The surface this nanobody covers is mostly helical, with strands along one edge, and it mixes exposed hydrophobic side chains with polar ones. It belongs to YlqD from Halalkalibacter, and the sequence here may be a single domain of that protein. Every structure and outcome that follows is computed, and none has been tested by experiment.

Target: MKVIRSITVKYIVTEQKKAEIIAQFEQNLLQTKREIEQLTFQLHKALHDAAEHQHYRIKERFQKDLTIREDKLKNIAFQINQAESLTIGMEIEGEKVDSILEVEIGQPWSNLNQPAEIIVKDGIIQEIREGR

Starting nanobody: QVQLQESGGGLVQPGGSLRLSCAASGSTSGIFTMGWYRQAPGKQRELVAAITSGGNTYYADSVKGRFTISRDNAKNTVYLQMNSLKPEDTAVYYCTATGLITQNQYWGQGTQVTVSS

Co-folded model of the target and the binder:
Amino acid sequence: MKVIRSITVKYIVTEQKKAEIIAQFEQNLLQTKREIEQLTFQLHKALHDAAEHQHYRIKERFQKDLTIREDKLKNIAFQINQAESLTIGMEIEGEKVDSILEVEIGQPWSNLNQPAEIIVKDGIIQEIREGR
Amino acid sequence: QVQLQESGGGLVQPGGSLRLSCAASGSTSGIFTMGWYRQAPGKQRELVAAITSGGNTYYADSVKGRFTISRDNAKNTVYLQMNSLKPEDTAVYYCTATGLITQNQYWGQGTQVTVSS
């Protein structure tokens, strides 16, 4: 009988992997900057289309949304700076993936609960740890 | 998924101290940074402090020298020690966490801190 078991993927930090992590944070930073630009454009358009007595309420709403993104930029910048100091050769936990485990009458129940890990280095599986 | 639960908020007089705690549960081994934001009534949310799993910290200028962030990795808990509290520190304080590989950001429900006579 086949059952599904979750496996933890771990990555060895190489120069390439470190660059990938930083690039993903930089992509998040760029996306947040684009959102700020879109909100700024939408604010300008909303003010242009609205009567003057509505302008304070429009500005207040957009300023809330802009401040959220500006604070997000600060946090991402901190994360990029800290990611640059990651130690080459360390293992870092990534995603979980599903695997198929064959179970048969007579097997220990504990086989289903044993942790399993796949260790990846630069896109290549280096080790499979079956939890023993 | 990561769940965050804040505690330790309350009412305190100016000049007093409080310690906030935030416990993480769920898939916590991939957490890279934890931190605190705050939002006062009628004001925008701001980043207060952050800490990495390695212990490196960030502080907003408005709290430097008064607030200390620390982390107990064994308990998956972050603390914010708030000293010399001012009425301007009155806010809902939110715990946050970010994963290293997935880079998802998680938020707590918030805890109220009130500084008043």
């Amino acid at each position: 009988m086949k059952v599904i078991r979750s496996i933890t993927v771990k990555y060895i930090v190489t120069e390439q992997k470190k660059a990938e992590i930083i690039a993903q944070f930089e992509q998040n930073l760029l996306q947040t900057k684009r959102e700020i630009e879109q909100l700024t454009f939408q604010l300008h358009k909303a003010l242009h289309d609205a009567a003057e007595h509505q302008h304070y309420r429009i500005k207040e709403r957009f300023q809330k949304d802009l401040t959220i993104r500006e604070d997000k930029l600060k946090n991402i910048a901190f994360q990029i700076n800290q990611a640059e100091s990651l130690t080459i050769g360390m293992e870092i936990e990534g995603e979980k993936v599903d695997s198929i485990l064959e179970v048969e009458i007579g097997q220990p129940w504990s086989n289903l609960n044993q942790p399993a890990e796949i260790i990846v280095k630069d896109g290549i599986i280096q080790e499979i740890r079956e939890g023993r | 998924q990561v769940q965050l639960q804040e505690s330790g908020g309350g009412l305190v007089q100016p000049g007093g101290s409080l310690r906030l705690s935030c416990a993480a549960s769920g898939s916590t081994s991939g957490i890279f940074t934890m931190g605190w934001y705050r939002q006062a009534p009628g004001k925008q949310r701001e980043l207060v402090a952050a800490i990495t799993s390695g212990g490196n910290t960030y502080y907003a200028d408005s709290v430097k020298g008064r607030f200390t962030i620390s982390r107990d990795n064994a308990k998956n808990t972050v603390y914010l020690q708030m000293n010399s509290l001012k009425p301007e520190d009155t806010a809902v304080y939110y715990c946050t966490a970010t994963g290293l590989i997935t880079q998802n950001q998680y938020w707590g429900q918030g805890t109220q801190v009130t500084v008043s006579s």

Numbering runs sequentially along each chain, with no antibody scheme. Each candidate is made from the best design so far and compared with it.

What happens with Q103T? In the binder's CDR3, Q103 lies against the target's Q24 and F25, hydrogen bonding to N28 and to the backbone of I21 and F25.

Prediction: The candidate is less likely to bind, by the model, which cannot place it with confidence. Threonine is polar but probably too short to span glutamine's partners.

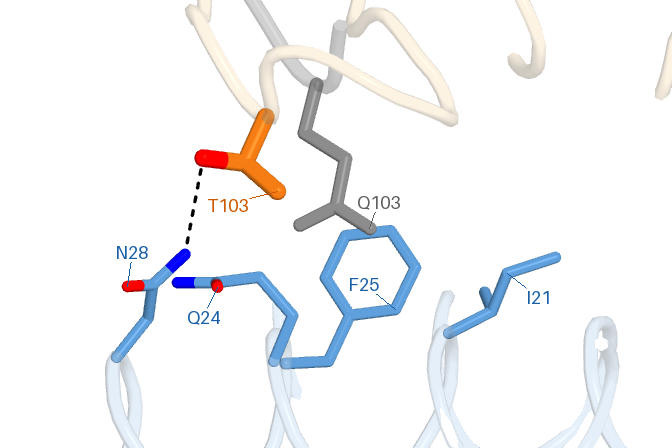
Q103T with target I21, Q24, F25 and N28; in the close-ups, the old side chain is gray, the new one orange and the target's residues blue. Throughout, dashed lines are the polar contacts of just the one model drawn; the discussion ignores those that don't recur across predictions.

How does S29F fare? This CDR1 serine hydrogen bonds to E93 on a target strand.

Prediction: Binding is predicted to be weaker, and no reliable arrangement of the complex emerges. A phenyl ring presumably makes a poor substitute for a hydroxyl beside a carboxylate.

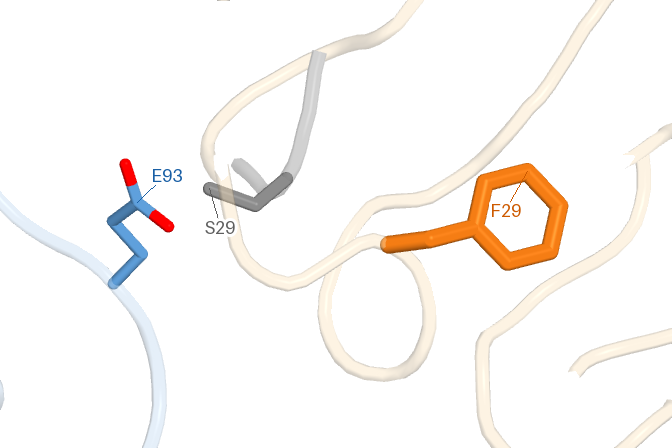
S29F with target E93.

What about its CDR1 neighbor, with T28I? The threonine has no lasting contact with the target.

Prediction: This is a poorer predicted binder, with an uncertain placement. The contacts do not explain why, though the threonine might help shape the loop.

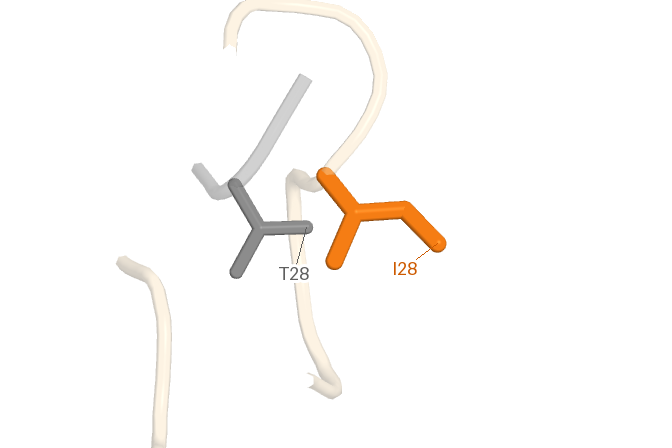
T28I, with no target residue near enough to draw.

What does Q103H do? It puts a polar ring in place of the CDR3 glutamine that meets the target's I21, Q24, F25 and N28.

Prediction: The change is predicted to impair binding, and the model settles on no trustworthy complex. Histidine can form hydrogen bonds, but its rigid ring probably cannot match glutamine's geometry.

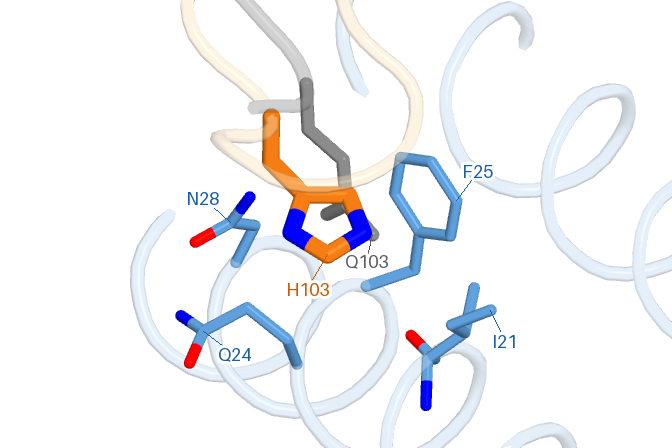
Q103H with target I21, Q24, F25 and N28.

How does the interface respond to L100F? This CDR3 leucine rests against the target's hydrophobic L86 and I92.

Prediction: Phenylalanine is predicted to destabilize the complex, leaving the binder's position in doubt. Both residues are hydrophobic, so the larger, flatter ring may simply fit badly.

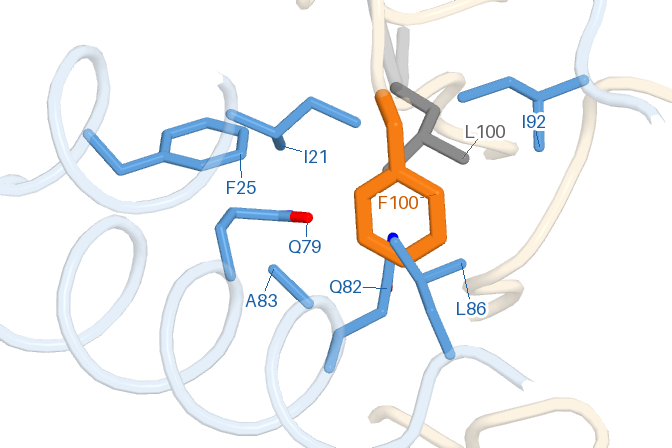
L100F with target I21, F25, Q79, Q82, A83, L86 and I92.

What follows from T52S, which removes one methyl group in CDR2? The threonine sits against the target's F78 and Q82.

Prediction: The candidate is predicted to bind much more tightly and becomes the best design so far. Serine keeps both contacts and adds a hydrogen bond to Q82, while the backbone of the binder's framework L47 gains one to the target's D71. Losing the methyl probably frees the hydroxyl to face Q82 and lets the binder settle against the helix.

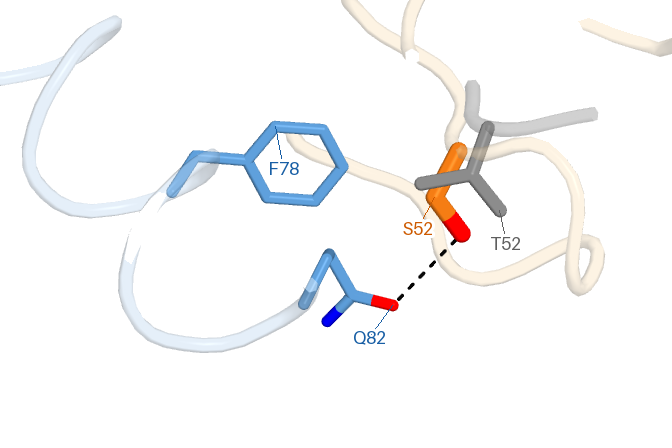
T52S with target F78 and Q82.

And S52I, at the same position? The serine touches the target's F78 and Q82 and hydrogen bonds to the latter.

Prediction: Weaker binding is expected, so serine stays. Isoleucine still touches Q82 but loses the hydrogen bond and the F78 contact. Elsewhere, the binder's F32 trades the target's Q79 for L86, its Q44 leaves I68, and its L47 no longer bonds to D71. A branched side chain, as with threonine, seems to seat the binder less well.

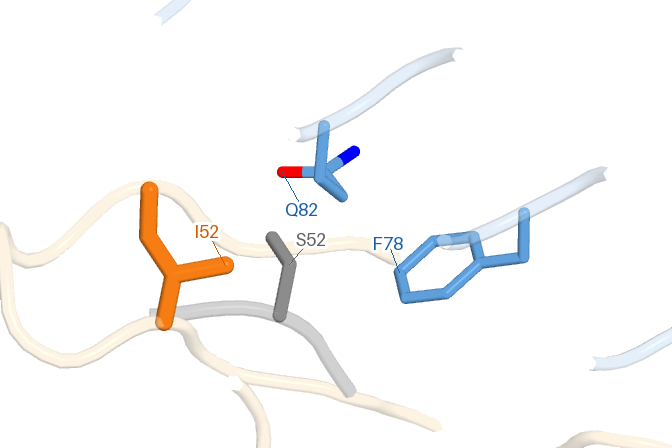
S52I with target F78 and Q82.

Where does T57S lead? This CDR2 threonine only grazes the target's F78.

Prediction: The change is predicted to improve binding and is carried forward. Serine grazes F78 just as lightly, so the contacts offer no explanation.

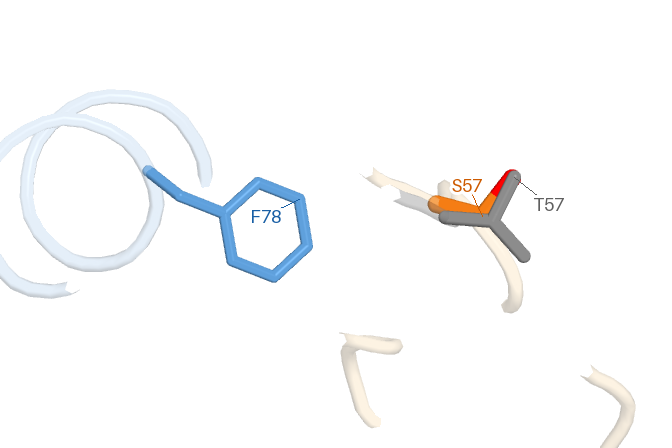
T57S with target F78.

What comes of Q103N, which keeps the amide on a chain one carbon shorter? The CDR3 glutamine hydrogen bonds to the target's I21, F25 and N28 and leans on Q24 and F25.

Prediction: The candidate is far less likely to bind, by the model, and is set aside. Asparagine merely brushes Q24, F25 and N28, without the hydrogen bonds, and the binder's T33 loses its packing against the target's Q79. The amide apparently needs glutamine's reach.

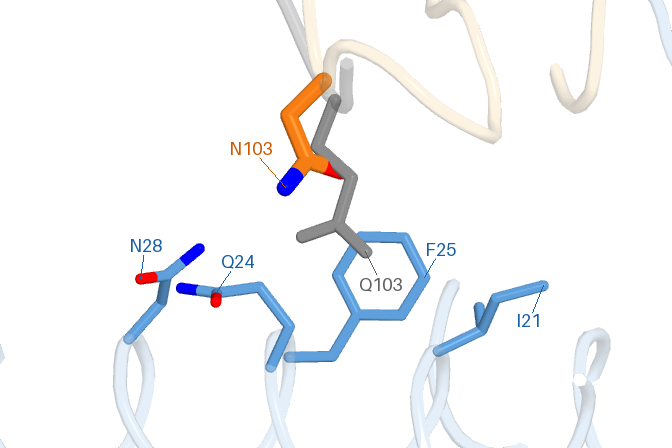
Q103N with target I21, Q24, F25 and N28.

What is the effect of I101A? This CDR3 isoleucine covers Y11, I92 and G94 on the target's strands.

Prediction: Predicted binding is about the same, and isoleucine is retained. Alanine still touches Y11 and I92, the binder's T102 takes over G94, and its T98 loses packing against the target's Q79. The loop seems able to compensate for the smaller side chain.

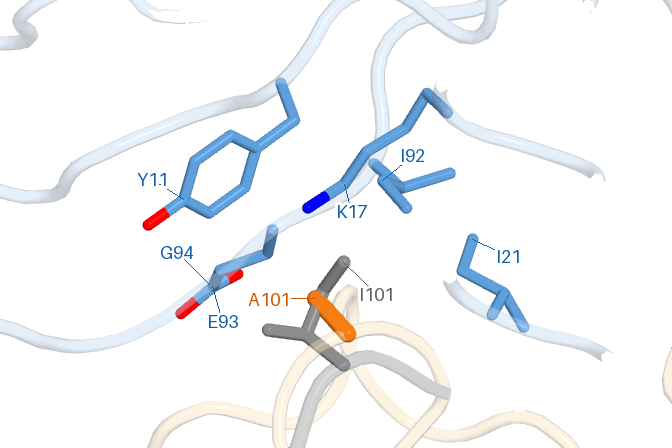
I101A with target Y11, K17, I21, I92, E93 and G94.

How does G54F turn out? This CDR2 glycine makes no consistent contact with the target.

Prediction: The ring is predicted to stabilize the complex, and the candidate becomes the best design so far. F54 reaches the target's Q82, S85 and L86, at the end of a helix. It probably helps by covering surface that glycine leaves exposed, including the hydrophobic leucine.

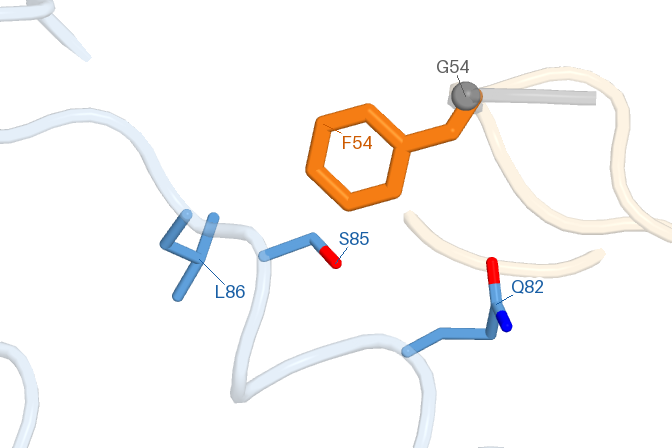
G54F with target Q82, S85 and L86.

What does the model make of Y58Q? The CDR2 tyrosine lies against the target's K74 and F78.

Prediction: Binding is expected to change little, so tyrosine stays. Glutamine keeps F78 but loses K74, and the binder's L47 loses the target's N75. An aromatic ring appears optional here, perhaps because glutamine still covers F78.

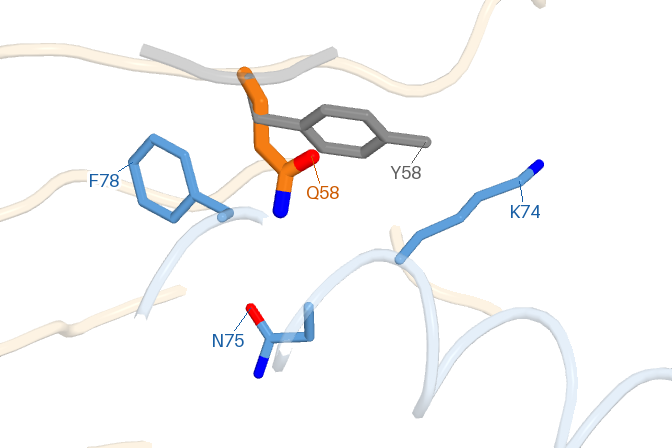
Y58Q with target K74, N75 and F78.

What happens with S29V? The CDR1 serine touches the target's E93 and hydrogen bonds to it.

Prediction: This is a much poorer predicted binder, with no dependable placement, and it is dropped. Valine is far smaller than phenylalanine, yet both fare worse than serine, which suggests that the hydroxyl they lack is important.

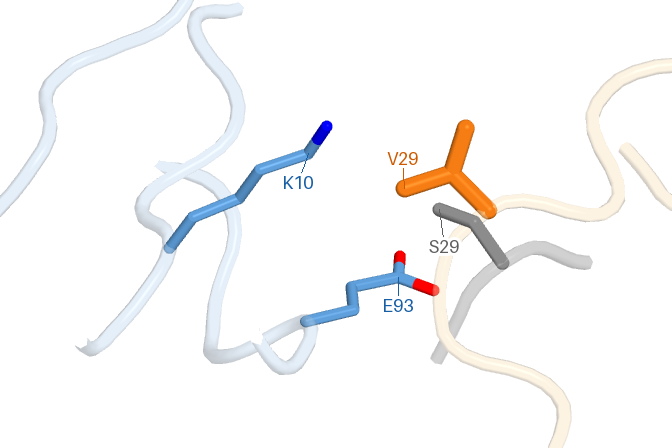
S29V with target K10 and E93.

How about S27E, which adds a negative charge to CDR1? The serine has no persistent partner on the target.

Prediction: The modelled binding is essentially unchanged, and serine remains. Glutamate finds no regular partner either, so its charge probably stays in solvent.

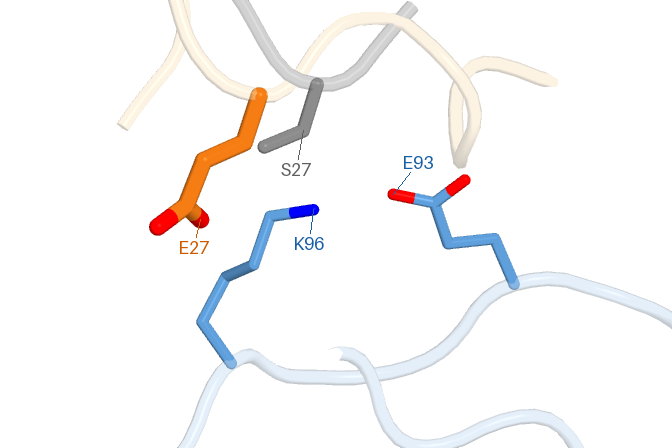
S27E with target E93 and K96.

What do S53I/G99T/T102S do together? S53 in CDR2 and T102 in CDR3 make no sustained contact, while G99 in CDR3 just skims the target's F25.

Prediction: The combination is predicted to bind more tightly and becomes the best design so far. I53 lightly touches the target's M90, T99 and S102 have no stable contacts, and the binder's S27 gains a hydrogen bond to the target's E93. That bond may contribute, but no single change can be credited.

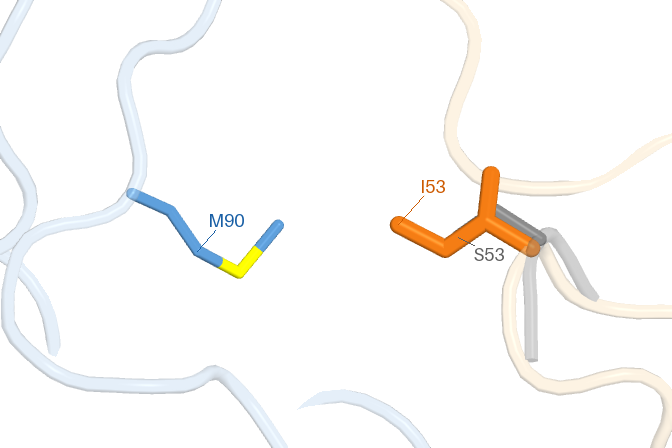
S53I, from the combined candidate, with target M90.

What results from Q103V? The CDR3 glutamine still holds its hydrogen bonds to the target's I21, F25 and N28, and still lies against Q24 and F25.

Prediction: Valine is predicted to impair binding, so glutamine stays. Only the F25 contact survives. Taken with threonine, histidine and asparagine, this suggests that the site needs both glutamine's length and its amide.

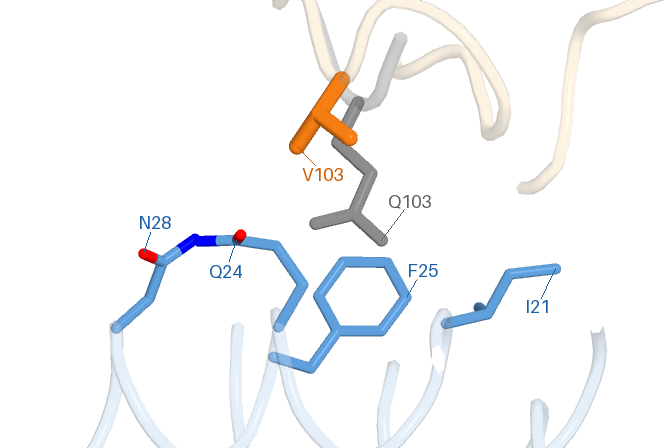
Q103V with target I21, Q24, F25 and N28.

The best design overall carries T52S/S53I/G54F/T57S/G99T/T102S. It is predicted to bind far more tightly than the starting nanobody, and the model is confident of its interface.

Final nanobody: QVQLQESGGGLVQPGGSLRLSCAASGSTSGIFTMGWYRQAPGKQRELVAAISIFGNSYYADSVKGRFTISRDNAKNTVYLQMNSLKPEDTAVYYCTATTLISQNQYWGQGTQVTVSS

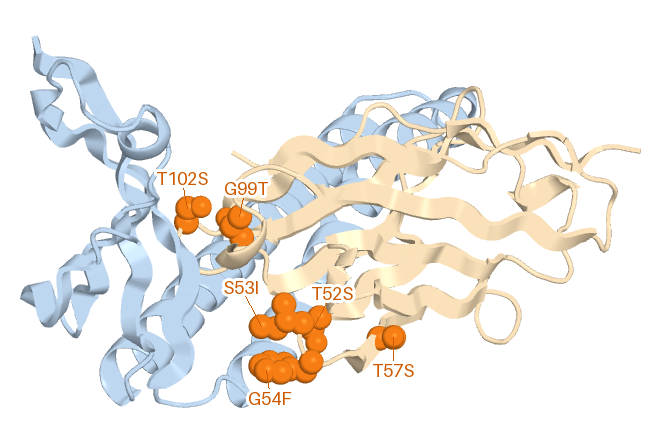
The whole final complex, with the target pale blue, the binder pale orange and the side chains that differ from the start as orange spheres.

What, then, does this target want? The predictions favor precisely placed polar groups: glutamine at binder position 103 for the target's I21, F25 and N28, and serines at 29 for E93 and at 52 for Q82. They also favor leucine at 100 against the target's I21, L86 and I92, and phenylalanine at 54 over S85 and L86. Serine at 57 and the combined changes at 53, 99 and 102 are favored for less clear reasons.

Other contacts go untested. The binder's F32 meets the target's F25, Q79, Q82 and A83, its T33 and T98 hydrogen bond to Q79, and its N56 bonds to Q82. Binder A50 lies against F78, and framework Q44 and L47 follow the target helix from K64 to N75.

Binder positions 27, 58 and 101 tolerate the substitutions tried. The predictions argue against shortening or stiffening the side chain at 103, hydrophobic replacements at 28 and 29, branching at 52, and phenylalanine at 100.